Student: The target is a DUF1934 domain-containing protein from an Erysipelotrichaceae bacterium: MGSHSIVVHIQIIDHLDREPTQSYECSALYHDQPLSLSYLEKDQTTKVNLILNETEWILHRDAQWQTHIIFQLNGSGTFRVISDQGEMRGQVKILKHHIDAHQLSITYKLIMEDSVITYQTLTYTMKGAQA

The starting nanobody, numbered sequentially along its chain: QVQLQESGGGLVQAGGSLRLSCAASGSISRLIIVDWDRQAPGKQRELVATILGKRVARYADSVKGRFTISRDNAKNTVYLQMNSLKPEDTAVYYCNAAEVEEDDSTVTYWGQGTQVTVSS

A model of the two together, with the target as the first chain:
Amino acid sequence: MGSHSIVVHIQIIDHLDREPTQSYECSALYHDQPLSLSYLEKDQTTKVNLILNETEWILHRDAQWQTHIIFQLNGSGTFRVISDQGEMRGQVKILKHHIDAHQLSITYKLIMEDSVITYQTLTYTMKGAQA
Amino acid sequence: QVQLQESGGGLVQAGGSLRLSCAASGSISRLIIVDWDRQAPGKQRELVATILGKRVARYADSVKGRFTISRDNAKNTVYLQMNSLKPEDTAVYYCNAAEVEEDDSTVTYWGQGTQVTVSS
């Protein structure tokens, strides 16, 4: 209820094979209303906020560039990449997604001008979370 | 199908500069995101720089401030300007990109690489 820290196992599979699969645990700030996770990535500097509601999931990643992704759970969405050098925008395609008490995952593409620039599966496993 | 070819490598003294080029056989403008990677003998391949679209870039910490990635769609080429080179920058440098087919399978494009050797 409310806000508290949990341990989350995070896996990122890059289907474009541009980066190796990442797998690590972190401490995340969990919120219940709306459902959200806030955490630092493995590098301890990249900040991520994930917000989940009935119709969309929103991911904000703050690194050298900022990425803001709106996953519309009917299968589409939009994204922005924001840097000191400018902003790029595009579309999201969701291939599949899953959420239950123990795990959430999404397989998706980011598409800019008909080119896929990201194709990933992102999986969060709530450690200590019991149905 | 796209073929990528790197050029511009060579032997350079520490503190020197090189400009690498990645030329594409198809239109480079279709490849919205392009990476430069490098691999030294006995080490894992590492990401050096990424360009997204025309001008949005990111860099590995080890090269930030010294290297600049850019693209020129009219010349169908992505560049890596490497300044203040160090012996630790010695590696084979690759440009790469990927496409996703209609059946969601991926096709990855890598050049053959260009050797950069930085002597002390």
């Amino acid at each position: 209820m409310g806000s508290h820290s949990i341990v989350v196992h995070i896996q990122i599979i890059d289907h474009l094979d541009r980066e190796p699969t990442q797998s690590y645990e972190c401490s995340a700030l969990y919120h219940d209303q709306p459902l959200s996770l806030s955490y630092l990535e493995k590098d301890q500097t990249t900040k991520v906020n994930l917000i989940l509601n009935e119709t969309e999931w929103i991911l904000h990643r703050d690194a050298q560039w900022q990425t803001h992704i709106i996953f519309q759970l009917n299968g589409s969405g939009t994204f922005r990449v924001i840097s000191d050098q400018g902003e790029m925008r595009g579309q999201v395609k969701i291939l599949k997604h899953h959420i239950d008490a123990h795990q959430l995952s999404i397989t998706y593409k980011l598409i800019m001008e008909d080119s896929v620039i990201t194709y990933q599966t992102l999986t969060y496993t709530m450690k200590g979370a019991q149905a | 199908q796209v073929q990528l070819q790197e050029s511009g490598g060579g032997l350079v003294q520490a503190g020197g500069s090189l400009r690498l080029s990645c030329a594409a056989s198809g239109s480079i403008s279709r490849l919205i995101i392009v990476d430069w990677d490098r691999q030294a003998p006995g080490k894992q391949r590492e990401l050096v720089a990424t360009i997204l679209g025309k001008r949005v870039a990111r860099y590995a910490d080890s090269v930030k401030g010294r290297f600049t990635i850019s693209r020129d769609n009219a010349k169908n080429t992505v560049y890596l300007q490497m300044n203040s080179l160090k012996p630790e920058d010695t590696a084979v440098y690759y440009c790469n990109a990927a496409e996703v087919e209609e059946d969601d399978s991926t096709v990855t494009y890598w050049g053959q690489g260009t050797q950069v050797t930085v002597s002390s």

Tutor: All structures and binding effects here are computational predictions, not experimental measurements.

Student: In trial 1, is the nanobody a worse binder after I32R+V56I+A57N+D104L?

Tutor: Yes, it is predicted to bind far worse. Originally, binder I32 rests against target M112, E113, S115 and I117. Binder V56 meets target W65, the A57 backbone hydrogen-bonds to target Q85, and D104 forms a salt bridge with target K109. The variant has no reliable placement, and no single substitution can be blamed.

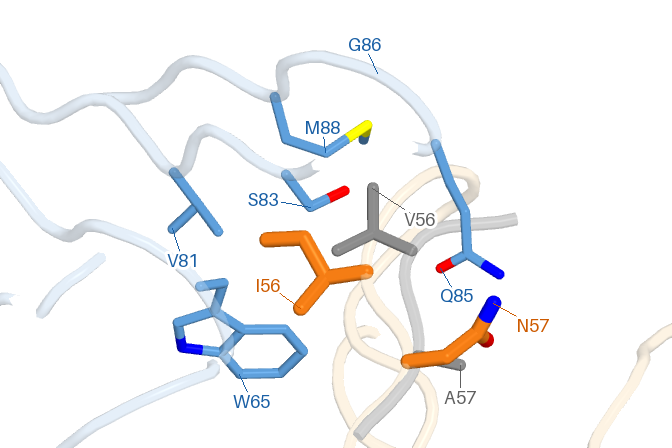
V56I and A57N laid onto the earlier pose near target W65, Q85 and M88, with old side chains gray, new ones orange and target residues blue. Dashes in these pictures mark polar contacts in a single prediction; the text counts only contacts that most of the models share.

Student: In trial 2, does I32N+D35E+V56L+D104W bind more tightly than the incumbent, our starting design?

Tutor: No, predicted binding is far weaker. Besides altering binder I32 and V56, this disturbs the binder's acids: D35, paired with target R18, grows longer, and D104, paired with target K109, loses its charge. The new contacts are too uncertain to show which matters.

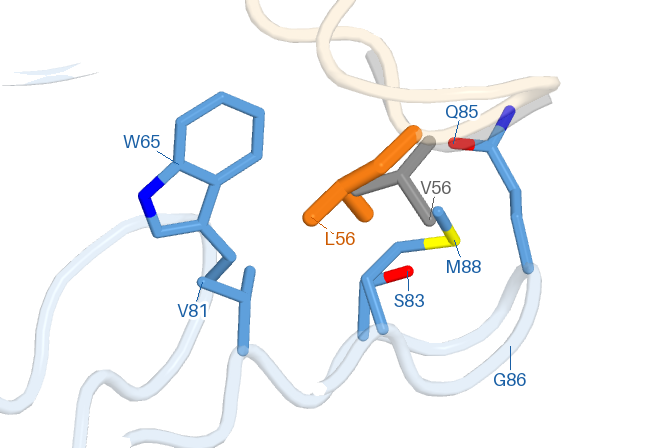
V56L overlaid on the earlier pose near target W65, V81 and M88.

Student: Does I32F alone, in trial 3, bind the target more tightly?

Tutor: No, modelled binding is much weaker, with no dependable pose. Phenylalanine keeps this CDR1 position hydrophobic, so its large, rigid ring may simply fit poorly beside target M112 and I117.

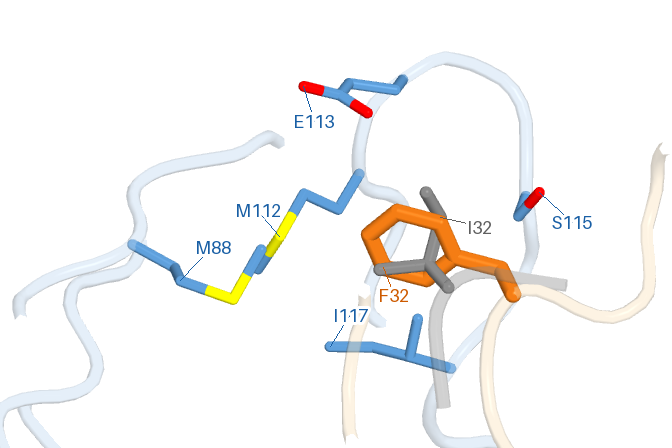
I32F beside target M112, E113, S115 and I117.

Student: What happens to affinity with V56F+V107T+T108R in trial 4?

Tutor: Predicted affinity rises, making this the incumbent. Where valine met only target W65, binder F56 also reaches target V81, I82, S83 and Q85 through M88. Binder T108 grazed target L16, whereas arginine hydrogen-bonds to that residue's backbone and lies against target R18, despite their like charges. Binder position 107 makes no lasting contact either way.

Elsewhere, binder T50 gains a hydrogen bond to target R18, while binder A98 and T106 lose their packing against target L16 and Y119, respectively. The longer reach at 56 and 108 plausibly helps, but neither is tested alone.

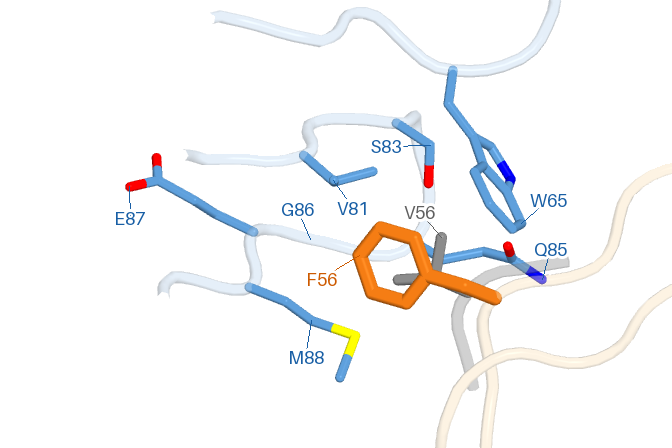
V56F among target W65, V81, S83 and Q85 through M88.

Student: In trial 5, does V34L make binding worse?

Tutor: No, it is predicted to bind better, and V34L is kept. Neither side chain steadily touches the target, so the contacts do not explain the gain.

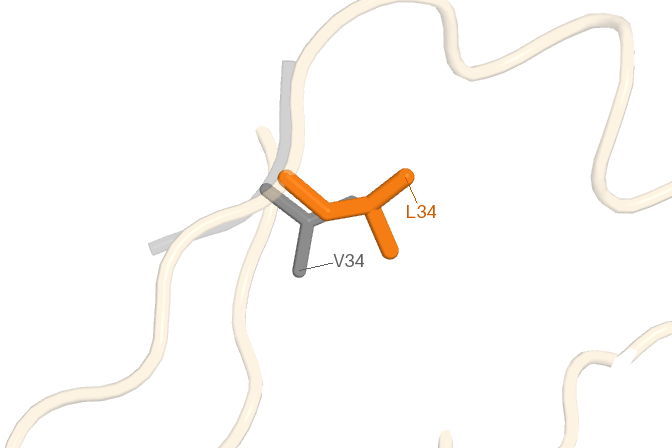
V34L, with no target residue close enough to draw.

Student: Does the R55A variant in trial 6 bind more tightly than the incumbent?

Tutor: Yes, computed binding is tighter, and it takes over. Binder R55 made a backbone hydrogen bond to target Q85, which alanine only brushes. Losing that bond does not explain a gain; perhaps the long, charged side chain cost more to accommodate than it contributed.

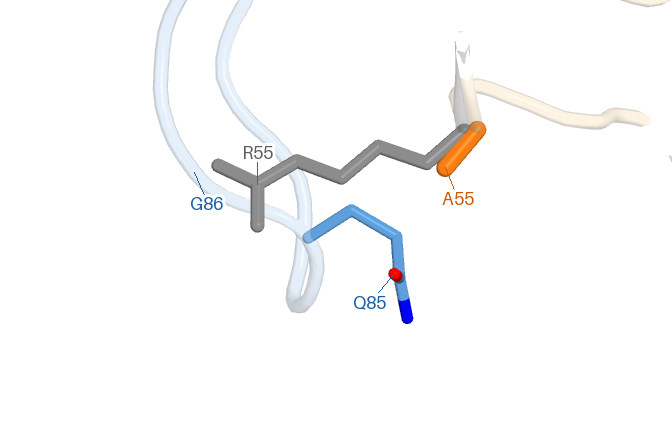
R55A near target Q85 and G86.

Student: In trial 7, does D35N tighten binding to the target?

Tutor: No, binding is predicted to be far weaker. Binder D35 sits against target R18 in a salt bridge, while asparagine hardly touches it. The two side chains are similar in size, suggesting that the negative charge is what matters.

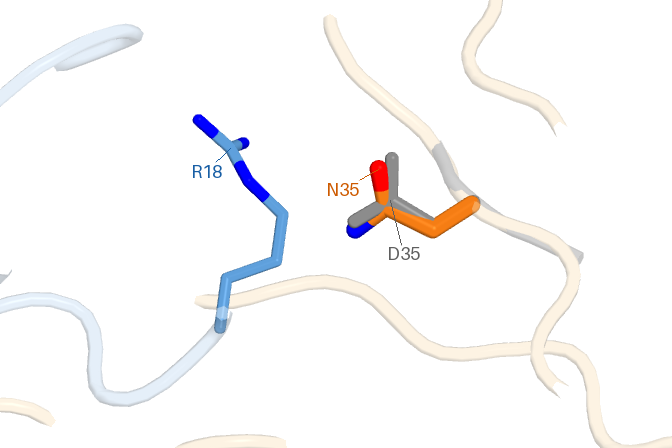
D35N facing target R18.

Student: What does L52Q do to affinity in trial 8?

Tutor: Predicted affinity falls sharply. Binder L52, in CDR2, nestles among target W65, M88, M112 and I117. Glutamine only skims target R18, W65, M88 and I117, and binder F56 loses contact with target I82 and Q85. A polar amide probably gets little in return for shedding water in this hydrophobic patch.

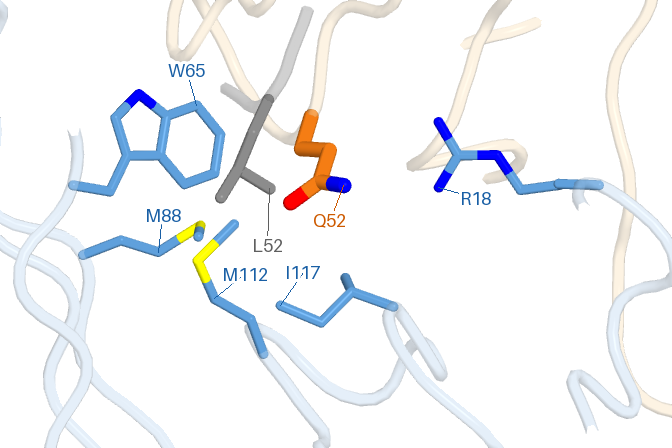
L52Q among target R18, W65, M88, M112 and I117.

Student: In trial 9, is binding worse after T50I+A55S+F56L+R58W?

Tutor: No, modelled binding improves, and all four are carried forward. Binder I50 presses against target R18 and W65, which threonine only grazed in the incumbent. Binder S55, like alanine, scarcely meets target Q85. Binder L56 covers less than phenylalanine but retains target V81, G86 and M88. Binder W58 keeps contact with target Q64 and W65 while removing a positive charge near target R18 and R61.

Binder L52 also gains target V81, A98 regains target L16, and the A57 backbone bonds to target Q85. Better packing and less repulsion are plausible causes, though the credit cannot be divided.

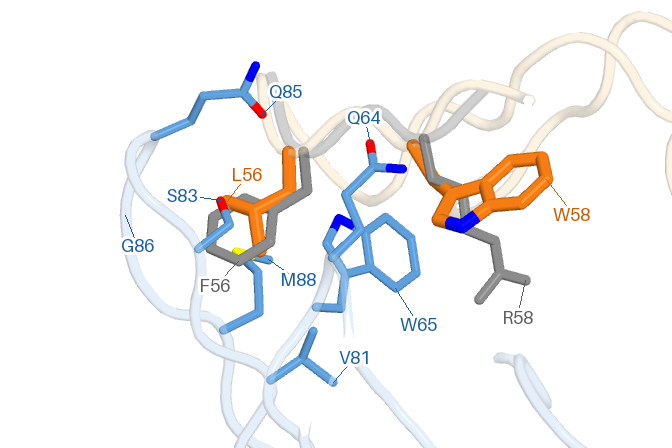
F56L and R58W beside target Q64, W65, V81, G86 and M88.

Student: Does D104V, in trial 10, bind more tightly than the incumbent?

Tutor: No, it is expected to bind far less tightly, and its placement is uncertain. Binder D104, in CDR3, pairs with target K109 and leans on target Y119. Valine cannot form that salt bridge, a loss that may also have hurt trials 1 and 2.

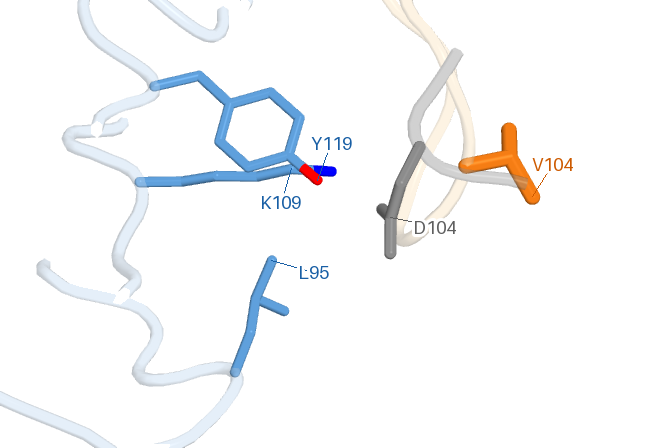
D104V near target L95, K109 and Y119.

Student: In trial 11, does I32H hold the target more tightly?

Tutor: No, predicted binding is essentially unchanged, so isoleucine stays. Histidine preserves the contacts with target M112, E113 and S115, adding a hydrogen bond to E113 and a backbone one to S115. These bonds may offset the cost of fitting a ring here, and histidine is also smaller than phenylalanine.

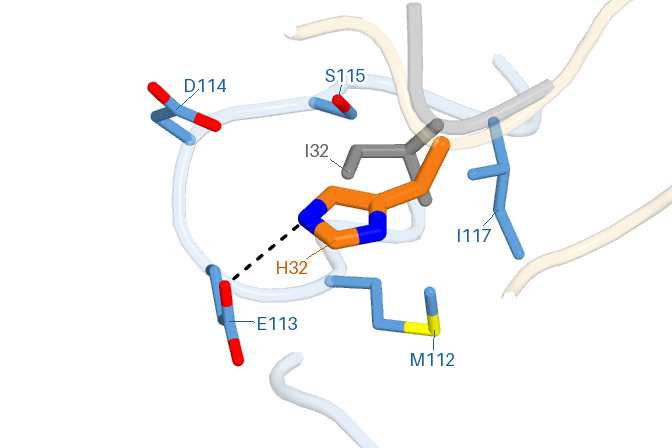
I32H beside target M112, E113 and S115.

Student: What happens to affinity with S55H+Y59D+D104N+R108Y in trial 12?

Tutor: Computed affinity drops steeply, leaving no trustworthy pose. In the incumbent, binder S55 brushes target Q85, the Y59 backbone bonds to target Q64, and R108 bonds to the backbone of target L16. D104N removes the charge facing target K109, making it a suspect after trial 10, but the others may contribute.

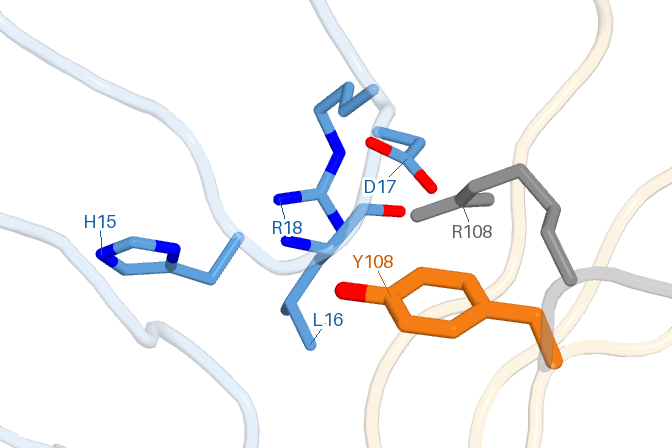
R108Y overlaid on the earlier pose near target H15 through R18.

Student: In trial 13, is the nanobody a worse binder after Y59R?

Tutor: No, it is predicted to bind about the same, and the incumbent stands. Both residues hydrogen-bond to target Q64 through their backbone, which probably explains why such different side chains serve equally.

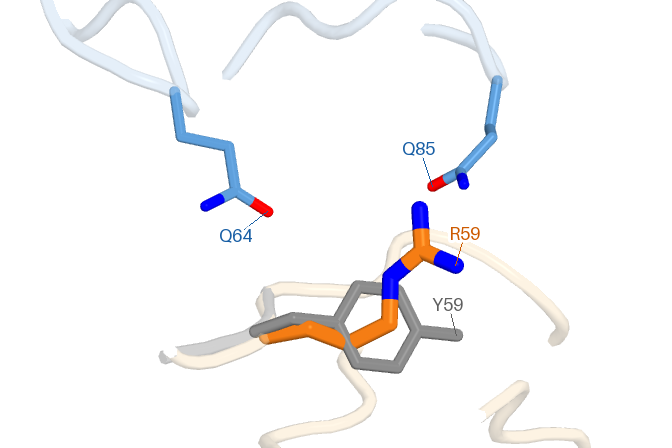
Y59R near target Q64 and Q85.

Student: Does L31F+I32K+T106L+R108T bind more tightly in trial 14?

Tutor: No, modelled binding is far weaker. Binder L31 had no stable contact, but I32 adjoined target M112, and binder T106 and R108 hydrogen-bonded to the backbones of target H15 and L16, respectively. Leucine lacks threonine's hydroxyl, threonine lacks arginine's reach, and lysine may fit poorly at 32. Without a credible pose, these remain possibilities.

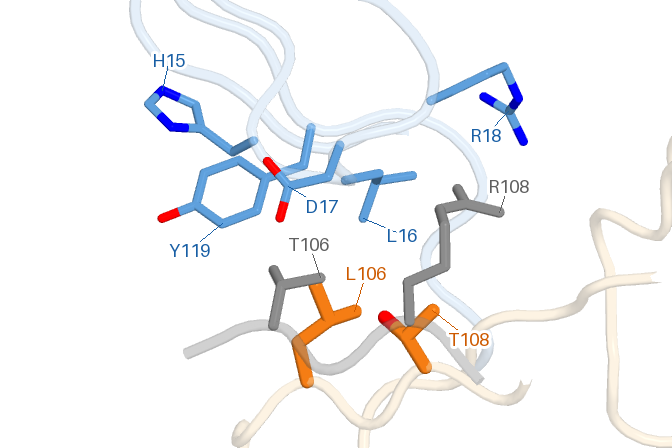
T106L and R108T overlaid on the earlier pose near target H15, L16, R18 and Y119.

Student: In trial 15, does I33L+L52I+W58I bind the target more tightly?

Tutor: No, predicted binding is much weaker, and the new contacts are unresolved. In the incumbent, binder I33 meets target I117, L52 fills the patch around target M88, and W58 covers target Q64 and W65. All the replacements are hydrophobic, which suggests that shape matters at one or more of these positions.

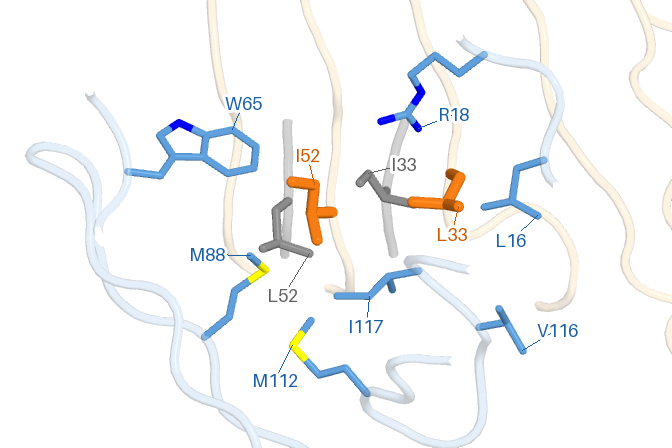
L52I and I33L near target W65, M88, M112 and I117.

Student: Which design is best overall?

Tutor: The trial 9 design, predicted to bind far better than the start, with a confidently modelled interface. It carries V34L+T50I+R55S+V56L+R58W+V107T+T108R.

Its sequence is: QVQLQESGGGLVQAGGSLRLSCAASGSISRLIILDWDRQAPGKQRELVAIILGKSLAWYADSVKGRFTISRDNAKNTVYLQMNSLKPEDTAVYYCNAAEVEEDDSTTRYWGQGTQVTVSS

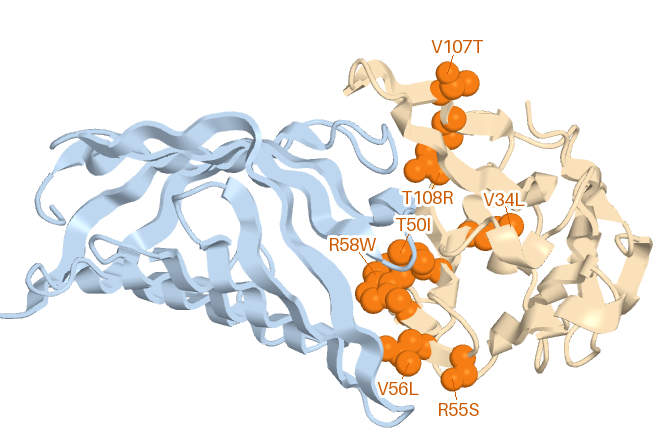
The whole final complex, with the target pale blue, the binder pale orange and side chains that differ from the start as orange spheres.

Student: What does this target want from a binder?

Tutor: The predictions favor a hydrophobic CDR2 against the target surface around W65, V81 and M88. Leucine at binder 52 has the most direct support, while I50, L56 and W58 succeed as part of a group. They also favor aspartates at binder 35 and 104, facing target R18 and K109. Binder T106 and R108 supply hydrogen bonds to the target backbone, though neither is tested alone.

Elsewhere on the binder, the predictions favor leucine at 34, a small residue at 55, and isoleucine or histidine at 32, while 59 accepts tyrosine or arginine. They argue against neutralizing either aspartate, putting a polar amide at 52, or placing phenylalanine at 32.